The binder covers a patch of short helices and adjoining loops on the anti-sigma factor antagonist of Mycobacterium asiaticum, where hydrophobic side chains lie among polar and positively charged ones. The binder is a nanobody, numbered sequentially along its chain rather than by an antibody scheme. All structures and binding effects here are computed, not measured.

Target: MSPEDLIATSVERRAGVVLLTVTGEIDLSSAPHLAGAIDEVLAEEPAALIIDLSGVDFLASVGLQLLGQTGERSKGKRYFAVVATGPTTLRPIRLTGMDSKFELHTTVDDALREIPPPIE

Starting nanobody: QVQLQESGGGLVQAGGSLRLSCAGSGRTFPDMWMAWFRQAPGKEREFVSSIFWGNGGTVYRDSVKGRFTIARDNAANAVYLQMNSLKPEDTAVYYCAAIHLLRDPDYWGQGTQVTVSS

Backbone model:
């Protein structure tokens, strides 16, 4: 982990579902790290992507815009949800209306529960 | 200290248009959002639209996409909401807000009434 980033990401994969967990701070200097992680997982064309921000303690506007862009890239292609719990993430997302671009849940379990069933 | 003043509300028939304005006094910041919220009687305040001051990126509530347009005028320290094809369900008090992600509190205007008759 670079000292300048102060961000860590980890990926868990389960049967076409990707859980991307983010910890630390999302700001101008660390956003490229998150963007790269998102690009990598989207290149796998998952059926569902969940970005868990419960460990994020700072979310600047560049991070909000990146999440919104990820929502636009997922429209019509996959289920995309964001998990946010604290005032540093949930409140900025709601006040800017960015949750109009993706599903928003307060727990990973709720986000997983809302994944659409596969087409039979 | 930021003060926000909404104007442009009124009574209009369904299908009509209104343009809301929000003039701000005080400093703006590159990491600031300006937003419109609305509240109908007996309902919770709901998001309508926002614009990022830094690059002009916009967000819209799904029910207003294609009918409402948010715009900024950085020189005038103002934001506008052009509301077209108005419906009775758009009836509400519309509030302008200045949102500083790293600051608390956010700043809110007093609201302007929009009434859409059928």
């Amino acid at each position: 982990m670079s000292p300048e980033d102060l961000i860590a990401t980890s990926v868990e994969r389960r049967a076409g579902v990707v859980l991307l967990t983010v910890t630390g701070e999302i700001d101008l200097s660390s956003a490229p790290h998150l963007a790269g992680a998102i690009d990598e997982v989207l290149a796998e064309e998952p059926a569902a992507l969940i970005i868990d921000l419960s460990g994020v303690d700072f979310l600047a506007s560049v991070g909000l815009q990146l999440l919104g862009q990820t929502g636009e890239r997922s429209k019509g292609k996959r289920y995309f949800a964001v998990v946010a719990t604290g005032p540093t993430t949930l409140r900025p997302i709601r006040l800017t209306g960015m949750d109009s671009k993706f599903e928003l849940h307060t727990t990973v379990d709720d986000a997983l529960r809302e994944i659409p069933p596969p087409i039979e | 200290q930021v003060q926000l003043q909404e104007s442009g509300g009124g009574l209009v028939q369904a299908g009509g248009s209104l343009r809301l304005s929000c003039a701000g006094s005080g400093r703006t910041f590159p990491d600031m959002w300006m937003a419109w919220f609305r509240q109908a009687p007996g309902k919770e305040r709901e998001f309508v639209s926002s614009i990022f001051w830094g690059n002009g990126g916009t967000v819209y509530r799904d029910s207003v996409k294609g009918r409402f347009t948010i715009a900024r005028d950085n020189a005038a320290n103002a934001v506008y909401l052009q509301m077209n094809s108005l419906k009775p369900e758009d009836t509400a008090v519309y509030y302008c807000a200045a949102i500083h992600l790293l600051r608390d509190p956010d700043y809110w205007g007093q609201g302007t009434q929009v009434t859409v008759s059928s």

At the start, the nanobody's W33 and F52 lie against target S61 and Q65. Its F37, F47, S50 and I99 meet target L95 to G97, and its V59 reaches target M98 and K101. In CDR3, L101 touches target S61, L64 and P92, while D106 pairs with target R91. Each variant is built on the incumbent, the best design so far, and compared with it. Substitutions are always in the nanobody.

The first variant changes I to Q at position 99, L to V at 101 and R to F at 103, and is predicted to impair binding severely. No reliable pose emerges. Glutamine puts a polar group where I99 meets target L95, and valine shortens L101, so lost hydrophobic contact is a plausible cause.

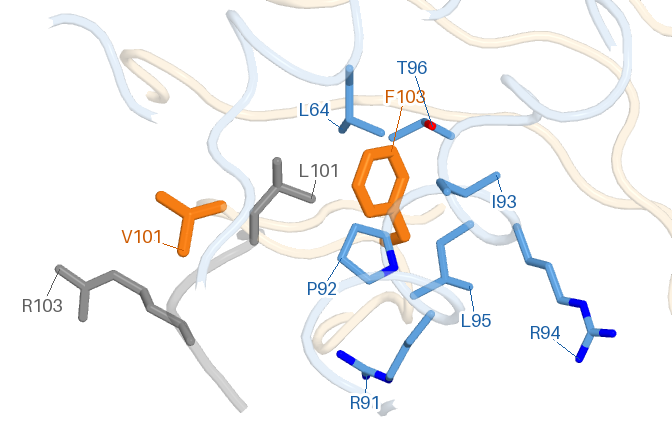
L to V at 101 and R to F at 103 on the incumbent's pose near target L64, R91 and P92, with old side chains gray, new ones orange and target residues blue. These views use one predicted model apiece and draw its polar contacts as dashes; a bond that most other predictions lack is treated as absent in the text.

Changing D to Y at position 31, V to L at 59 and D to N at 104 is also predicted to impair binding greatly. The model cannot place this variant with confidence. Tyrosine may disrupt D31's hydrogen bond to target S61, and leucine may fit poorly against target G97, M98 and K101.

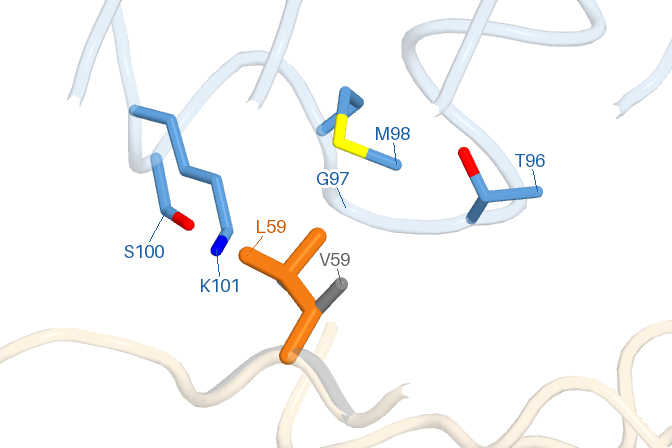
V to L at 59 on the incumbent's pose, beside target G97, M98 and K101.

With S to R at position 50, F to Y at 52 and L to V at 102, predicted binding is heavily impaired. The pose is uncertain. S50 hydrogen-bonds to the backbone of target T96, an approach probably too close for a long arginine.

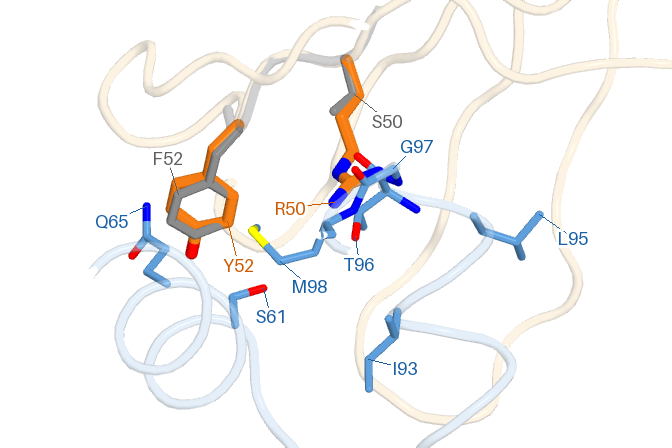
S to R at 50 and F to Y at 52 on the incumbent's pose, near target Q65 and T96.

S to G at position 50, L to I at 101 and L to A at 102 are predicted to impair binding sharply, with no dependable pose. Glycine removes the serine hydroxyl, isoleucine branches closer to the backbone than leucine, and alanine shortens the side chain touching target F58. Any of these could matter.

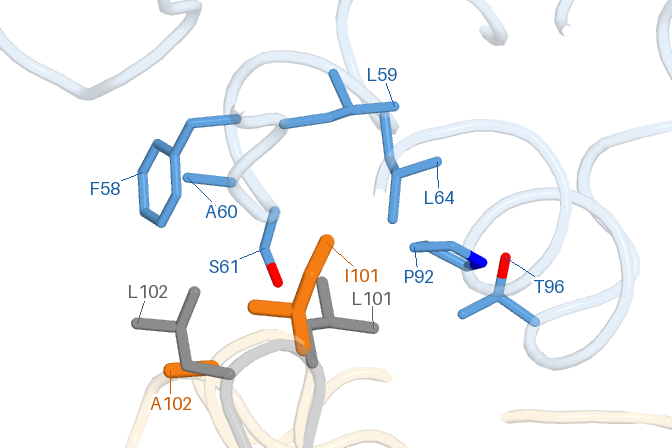
L to I at 101 and L to A at 102 on the incumbent's pose, near target F58, L64 and P92.

N to D at position 55, L to A at 102 and D to N at 104 are predicted to improve binding, and this variant becomes the incumbent. D55 keeps the hydrogen bond to target Q65, and A102 touches target T88 instead of F58. N104 has no stable contact. Nanobody L101 gains target A60, while nanobody Y60 loses a backbone hydrogen bond to target S100. Since A102 and N104 are tolerated here, their earlier partners look likelier to have caused those losses.

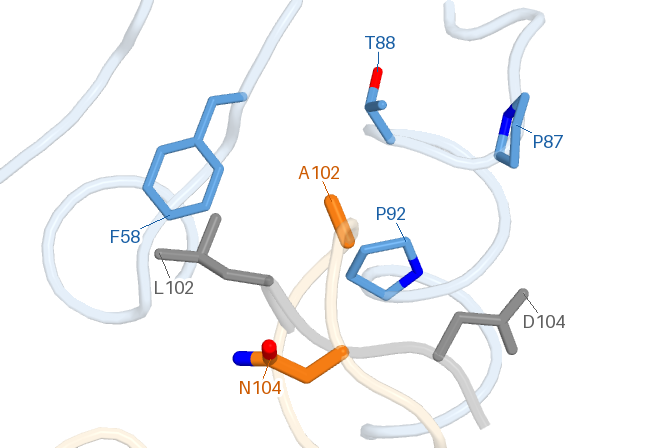
L to A at 102 and D to N at 104, with the old binder overlaid on the new pose, near target F58 and T88.

The next variant, T to S at position 28, P to A at 105 and D to E at 106, is predicted to improve binding, and all three are carried forward. The longer E106 keeps the salt bridge to target R91 and also reaches target L95. This may explain the gain, although positions 28 and 105 could act without touching the target. Nanobody Y60 regains its hydrogen bond, D31 loses its bonds to target S61, and L101 leaves target A60.

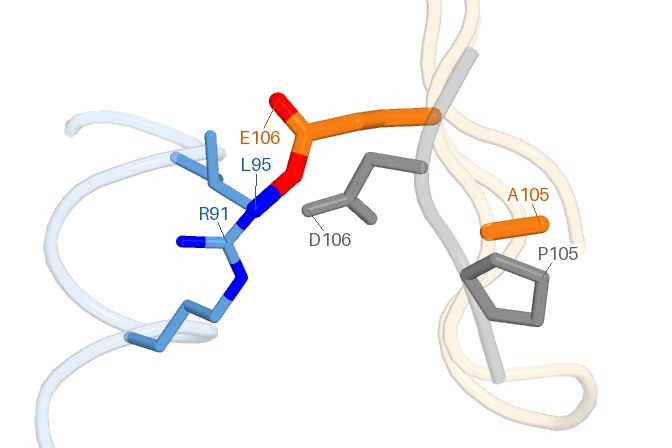
D to E at 106 and P to A at 105, near target R91 and L95.

F to L at position 52, D to Y at 55 and V to R at 59 bring a large predicted impairment and no credible pose. The variant gives up the ring and the carboxylate facing target Q65, and it may set a positive charge beside target K101.

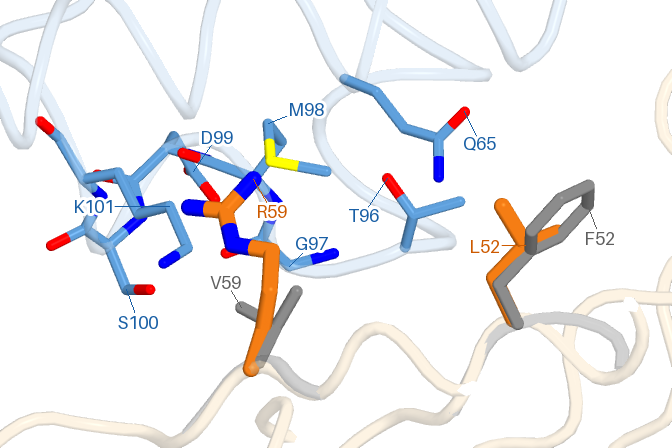
V to R at 59 and F to L at 52 on the incumbent's pose, near target Q65 and K101.

A variant with A to P at position 35, T to V at 58 and L to Y at 101 is predicted to impair binding badly. Its placement is unresolved. A35 and T58 only graze the target, but proline could distort the nanobody's strand, and tyrosine may not suit the space beside target P92.

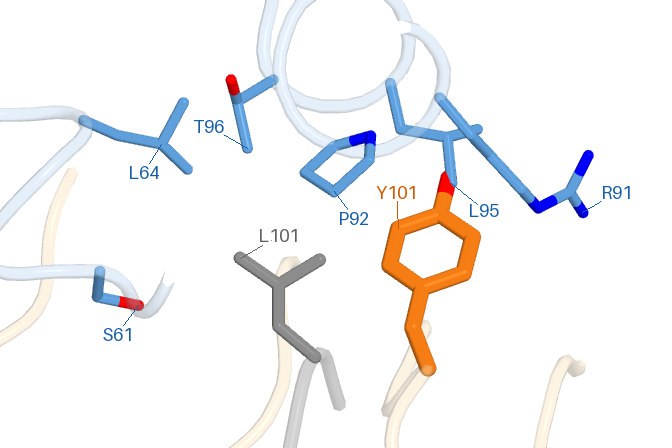
L to Y at 101 on the incumbent's pose, near target L64 and P92.

Substituting A to V at position 35, S to D at 50 and F to L at 52 is predicted to impair binding strongly, leaving the pose in doubt. Aspartate would probably bury a charge against target T96, and leucine offers target S61 and Q65 less surface than a ring.

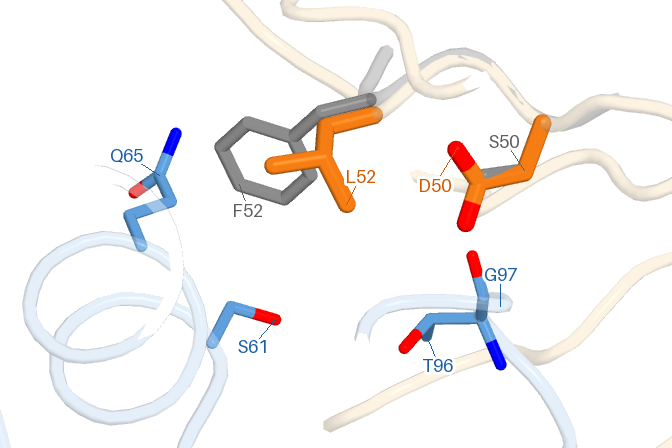
F to L at 52 and S to D at 50 on the incumbent's pose, near target Q65 and T96.

For S to R at position 50, T to Q at 58 and V to D at 59, the predicted impairment is again large. No trustworthy complex forms. Aspartate might attract target K101, but it replaces valine's nonpolar contact with target G97 and M98, and arginine may crowd target T96.

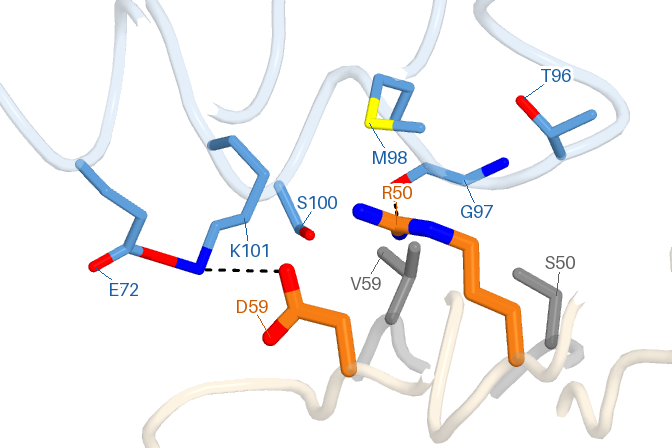
V to D at 59 and S to R at 50, near target T96, M98 and K101.

D to K at position 55, V to I at 59 and L to F at 101 are predicted to impair binding greatly, and the model settles on no pose. Lysine reverses the charge facing target Q65. The other substitutions stay hydrophobic, so any harm from them would probably come from shape.

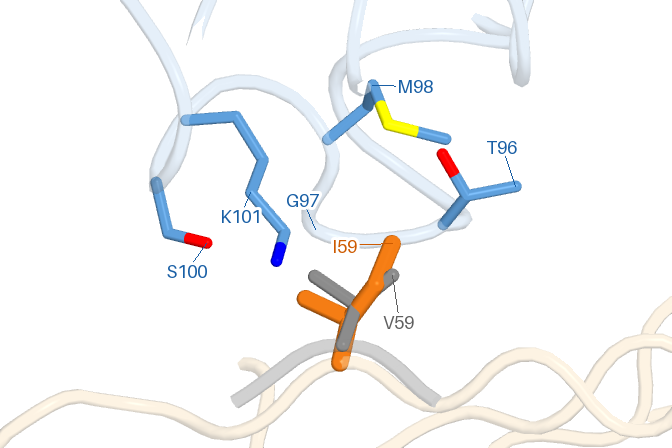
V to I at 59, beside target G97, M98 and K101.

Changing W to H at position 33, S to L at 50 and E to D at 106 severely impairs predicted binding. The docking is unreliable. W33 spans target S61, Q65, T96 and M98, more than histidine is likely to cover, and leucine's side chain cannot hydrogen-bond. Aspartate at 106 has already supported a pose, so it is the weaker suspect.

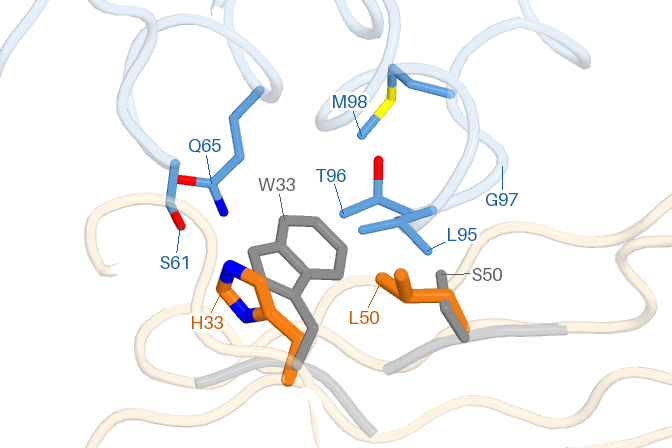
W to H at 33 and S to L at 50 on the incumbent's pose, near target S61, T96 and M98.

T to Y at position 58, V to Q at 59 and I to Y at 99 are predicted to impair binding heavily. Here a pose survives. Y58 only brushes target K101, and Q59 keeps target M98 and K101 but loses G97. Y99 adds target P92 to L95, and L101 gains target S61. These contacts do not explain so large a loss.

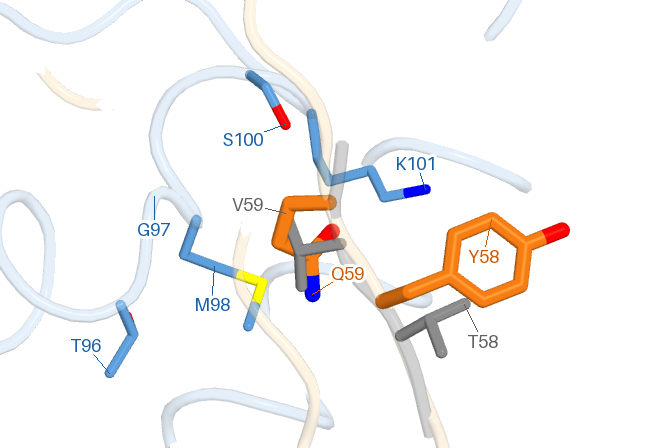
V to Q at 59 and T to Y at 58, near target G97, M98 and K101.

With D to Q at position 31, A to V at 102 and E to P at 106, the variant is predicted to impair binding. Proline still touches target L95 but forfeits the salt bridge to target R91, a likely cost. Q31 has no lasting contact, and F52 loses target Q65. New contacts from V102 to target F58, and from W33 and L101 to target L64, apparently do not compensate.

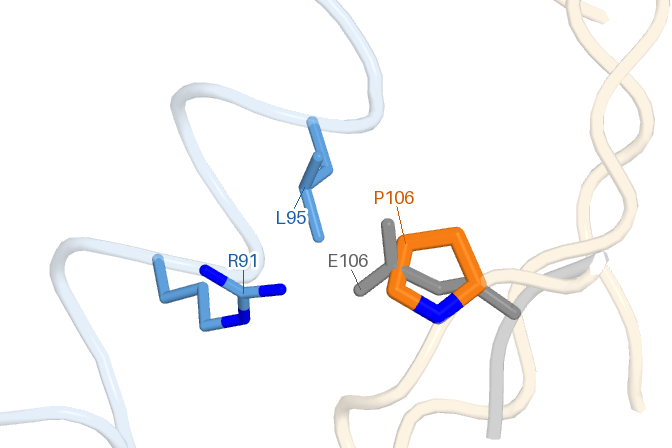
E to P at 106, near target R91 and L95.

D to T at position 31, V to E at 59 and E to I at 106 give a steep predicted impairment, without a convincing pose. Isoleucine cannot pair with target R91, and glutamate brings length and charge to valine's place against target G97 and M98.

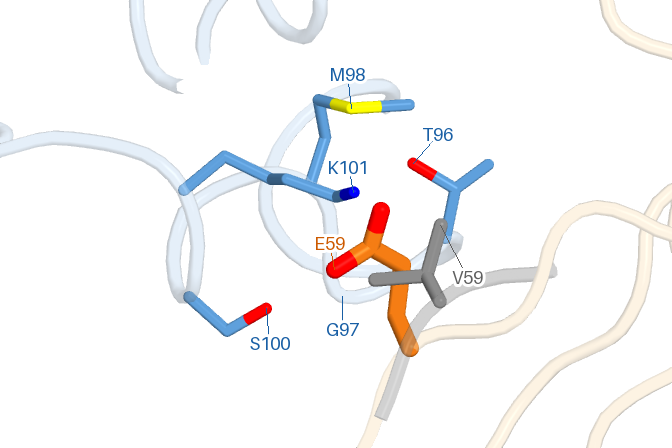
V to E at 59, beside target G97, M98 and K101.

The variant carrying D to M at position 31, I to V at 99 and L to H at 101 is predicted to impair binding sharply. Its pose is undetermined. Histidine puts a polar ring against target P92, while valine trims the side chain facing target L95. Their effects cannot be separated here.

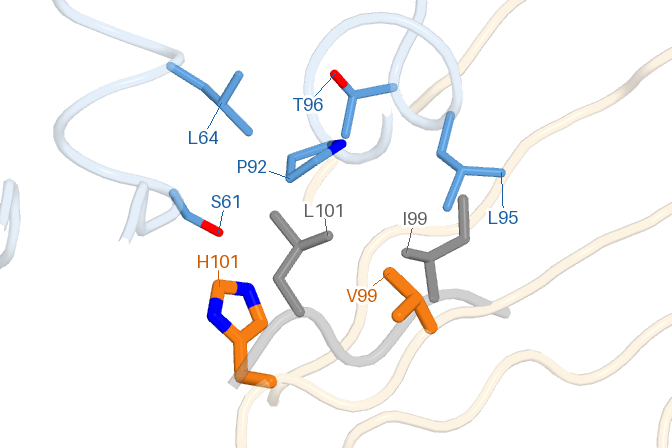
L to H at 101 and I to V at 99 on the incumbent's pose, near target P92 and L95.

W to E at position 33, F to T at 52 and V to Y at 59 are predicted to impair binding drastically. No clear binding mode remains, probably because both rings covering target S61 and Q65 are gone. Tyrosine may also be too bulky beside target G97.

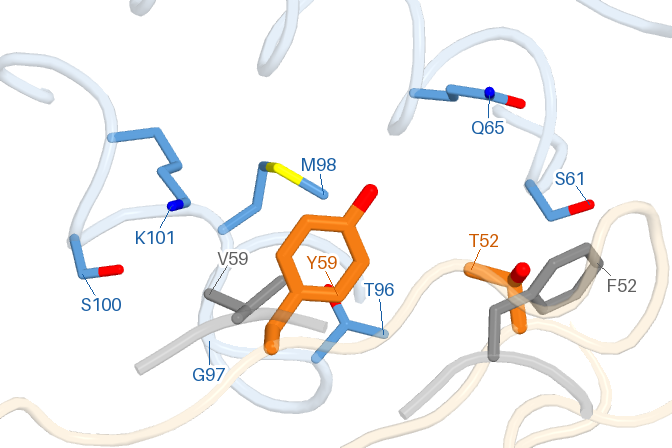
V to Y at 59 and F to T at 52, near target Q65, G97 and M98.

Combining A to Y at position 35, I to F at 99 and L to R at 101 greatly impairs predicted binding and yields no firm pose. Two new rings may crowd target L95, and arginine brings charge to the nonpolar contact with target P92.

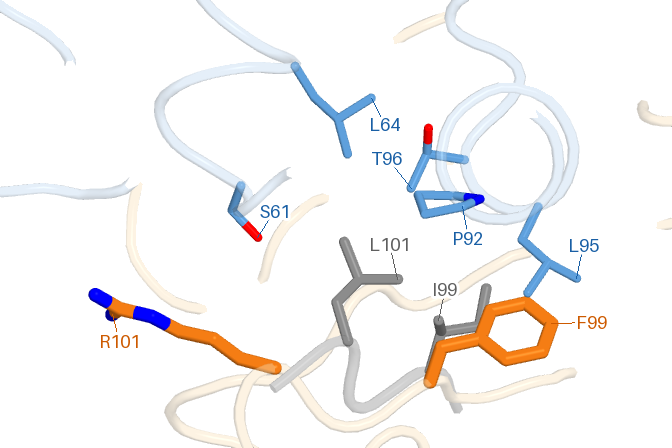
L to R at 101 and I to F at 99 on the incumbent's pose, near target P92 and L95.

F to Y at position 52, I to V at 99 and H to D at 100 are predicted to improve binding, making this the incumbent. Y52 stays against target S61 and Q65, and V99 stays against target L95. D100 makes no persistent contact, but D31 recovers its hydrogen bonds to target S61. No single substitution can be credited, though Y52 and V99 now look unlikely to have caused the earlier losses.

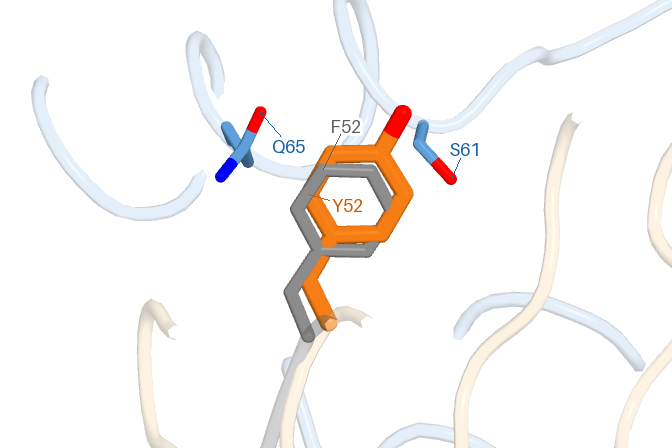
F to Y at 52, beside target S61 and Q65.

This variant is the best overall, with a confident modelled interface and a large predicted improvement over the start. It carries S28, Y52, D55, V99, D100, A102, N104, A105 and E106, and its N104 hydrogen-bonds to the backbone of target P87.

Final nanobody: QVQLQESGGGLVQAGGSLRLSCAGSGRSFPDMWMAWFRQAPGKEREFVSSIYWGDGGTVYRDSVKGRFTIARDNAANAVYLQMNSLKPEDTAVYYCAAVDLARNAEYWGQGTQVTVSS

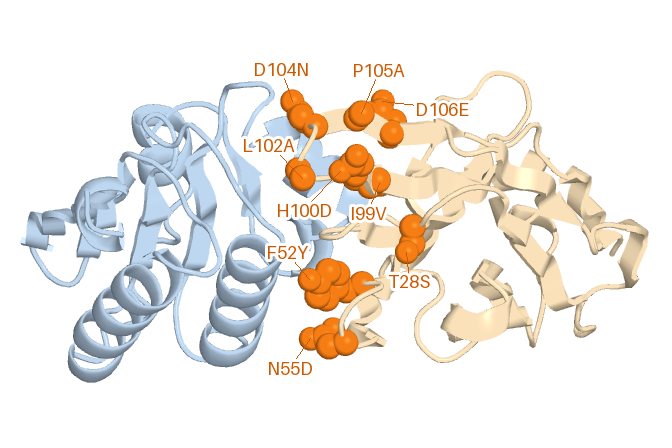
The final complex, with the target pale blue, the nanobody pale orange and side chains that differ from the start as orange spheres.

The predictions favor a closely fitted hydrophobic center on target P92 and L95 to M98. The nanobody supplies this with W33, F37, F47, V59, L101 and a compact branched side chain at 99, while its small S50 hydrogen-bonds to target T96. Target S61 and Q65 are best met by rings at nanobody positions 33 and 52, with hydrogen-bonding partners such as D31 and D55 alongside. Target R91 favors an acid at nanobody position 106, where glutamate also reaches target L95.

The predictions argue against adding bulk or charge to that center, removing the rings or giving up the salt bridge. Every variant that alters nanobody W33, A35, S50, V59 or L101 is predicted to impair binding greatly, even when the replacement is similar. Because the substitutions come in groups, this is reason to preserve those residues rather than proof that each is essential.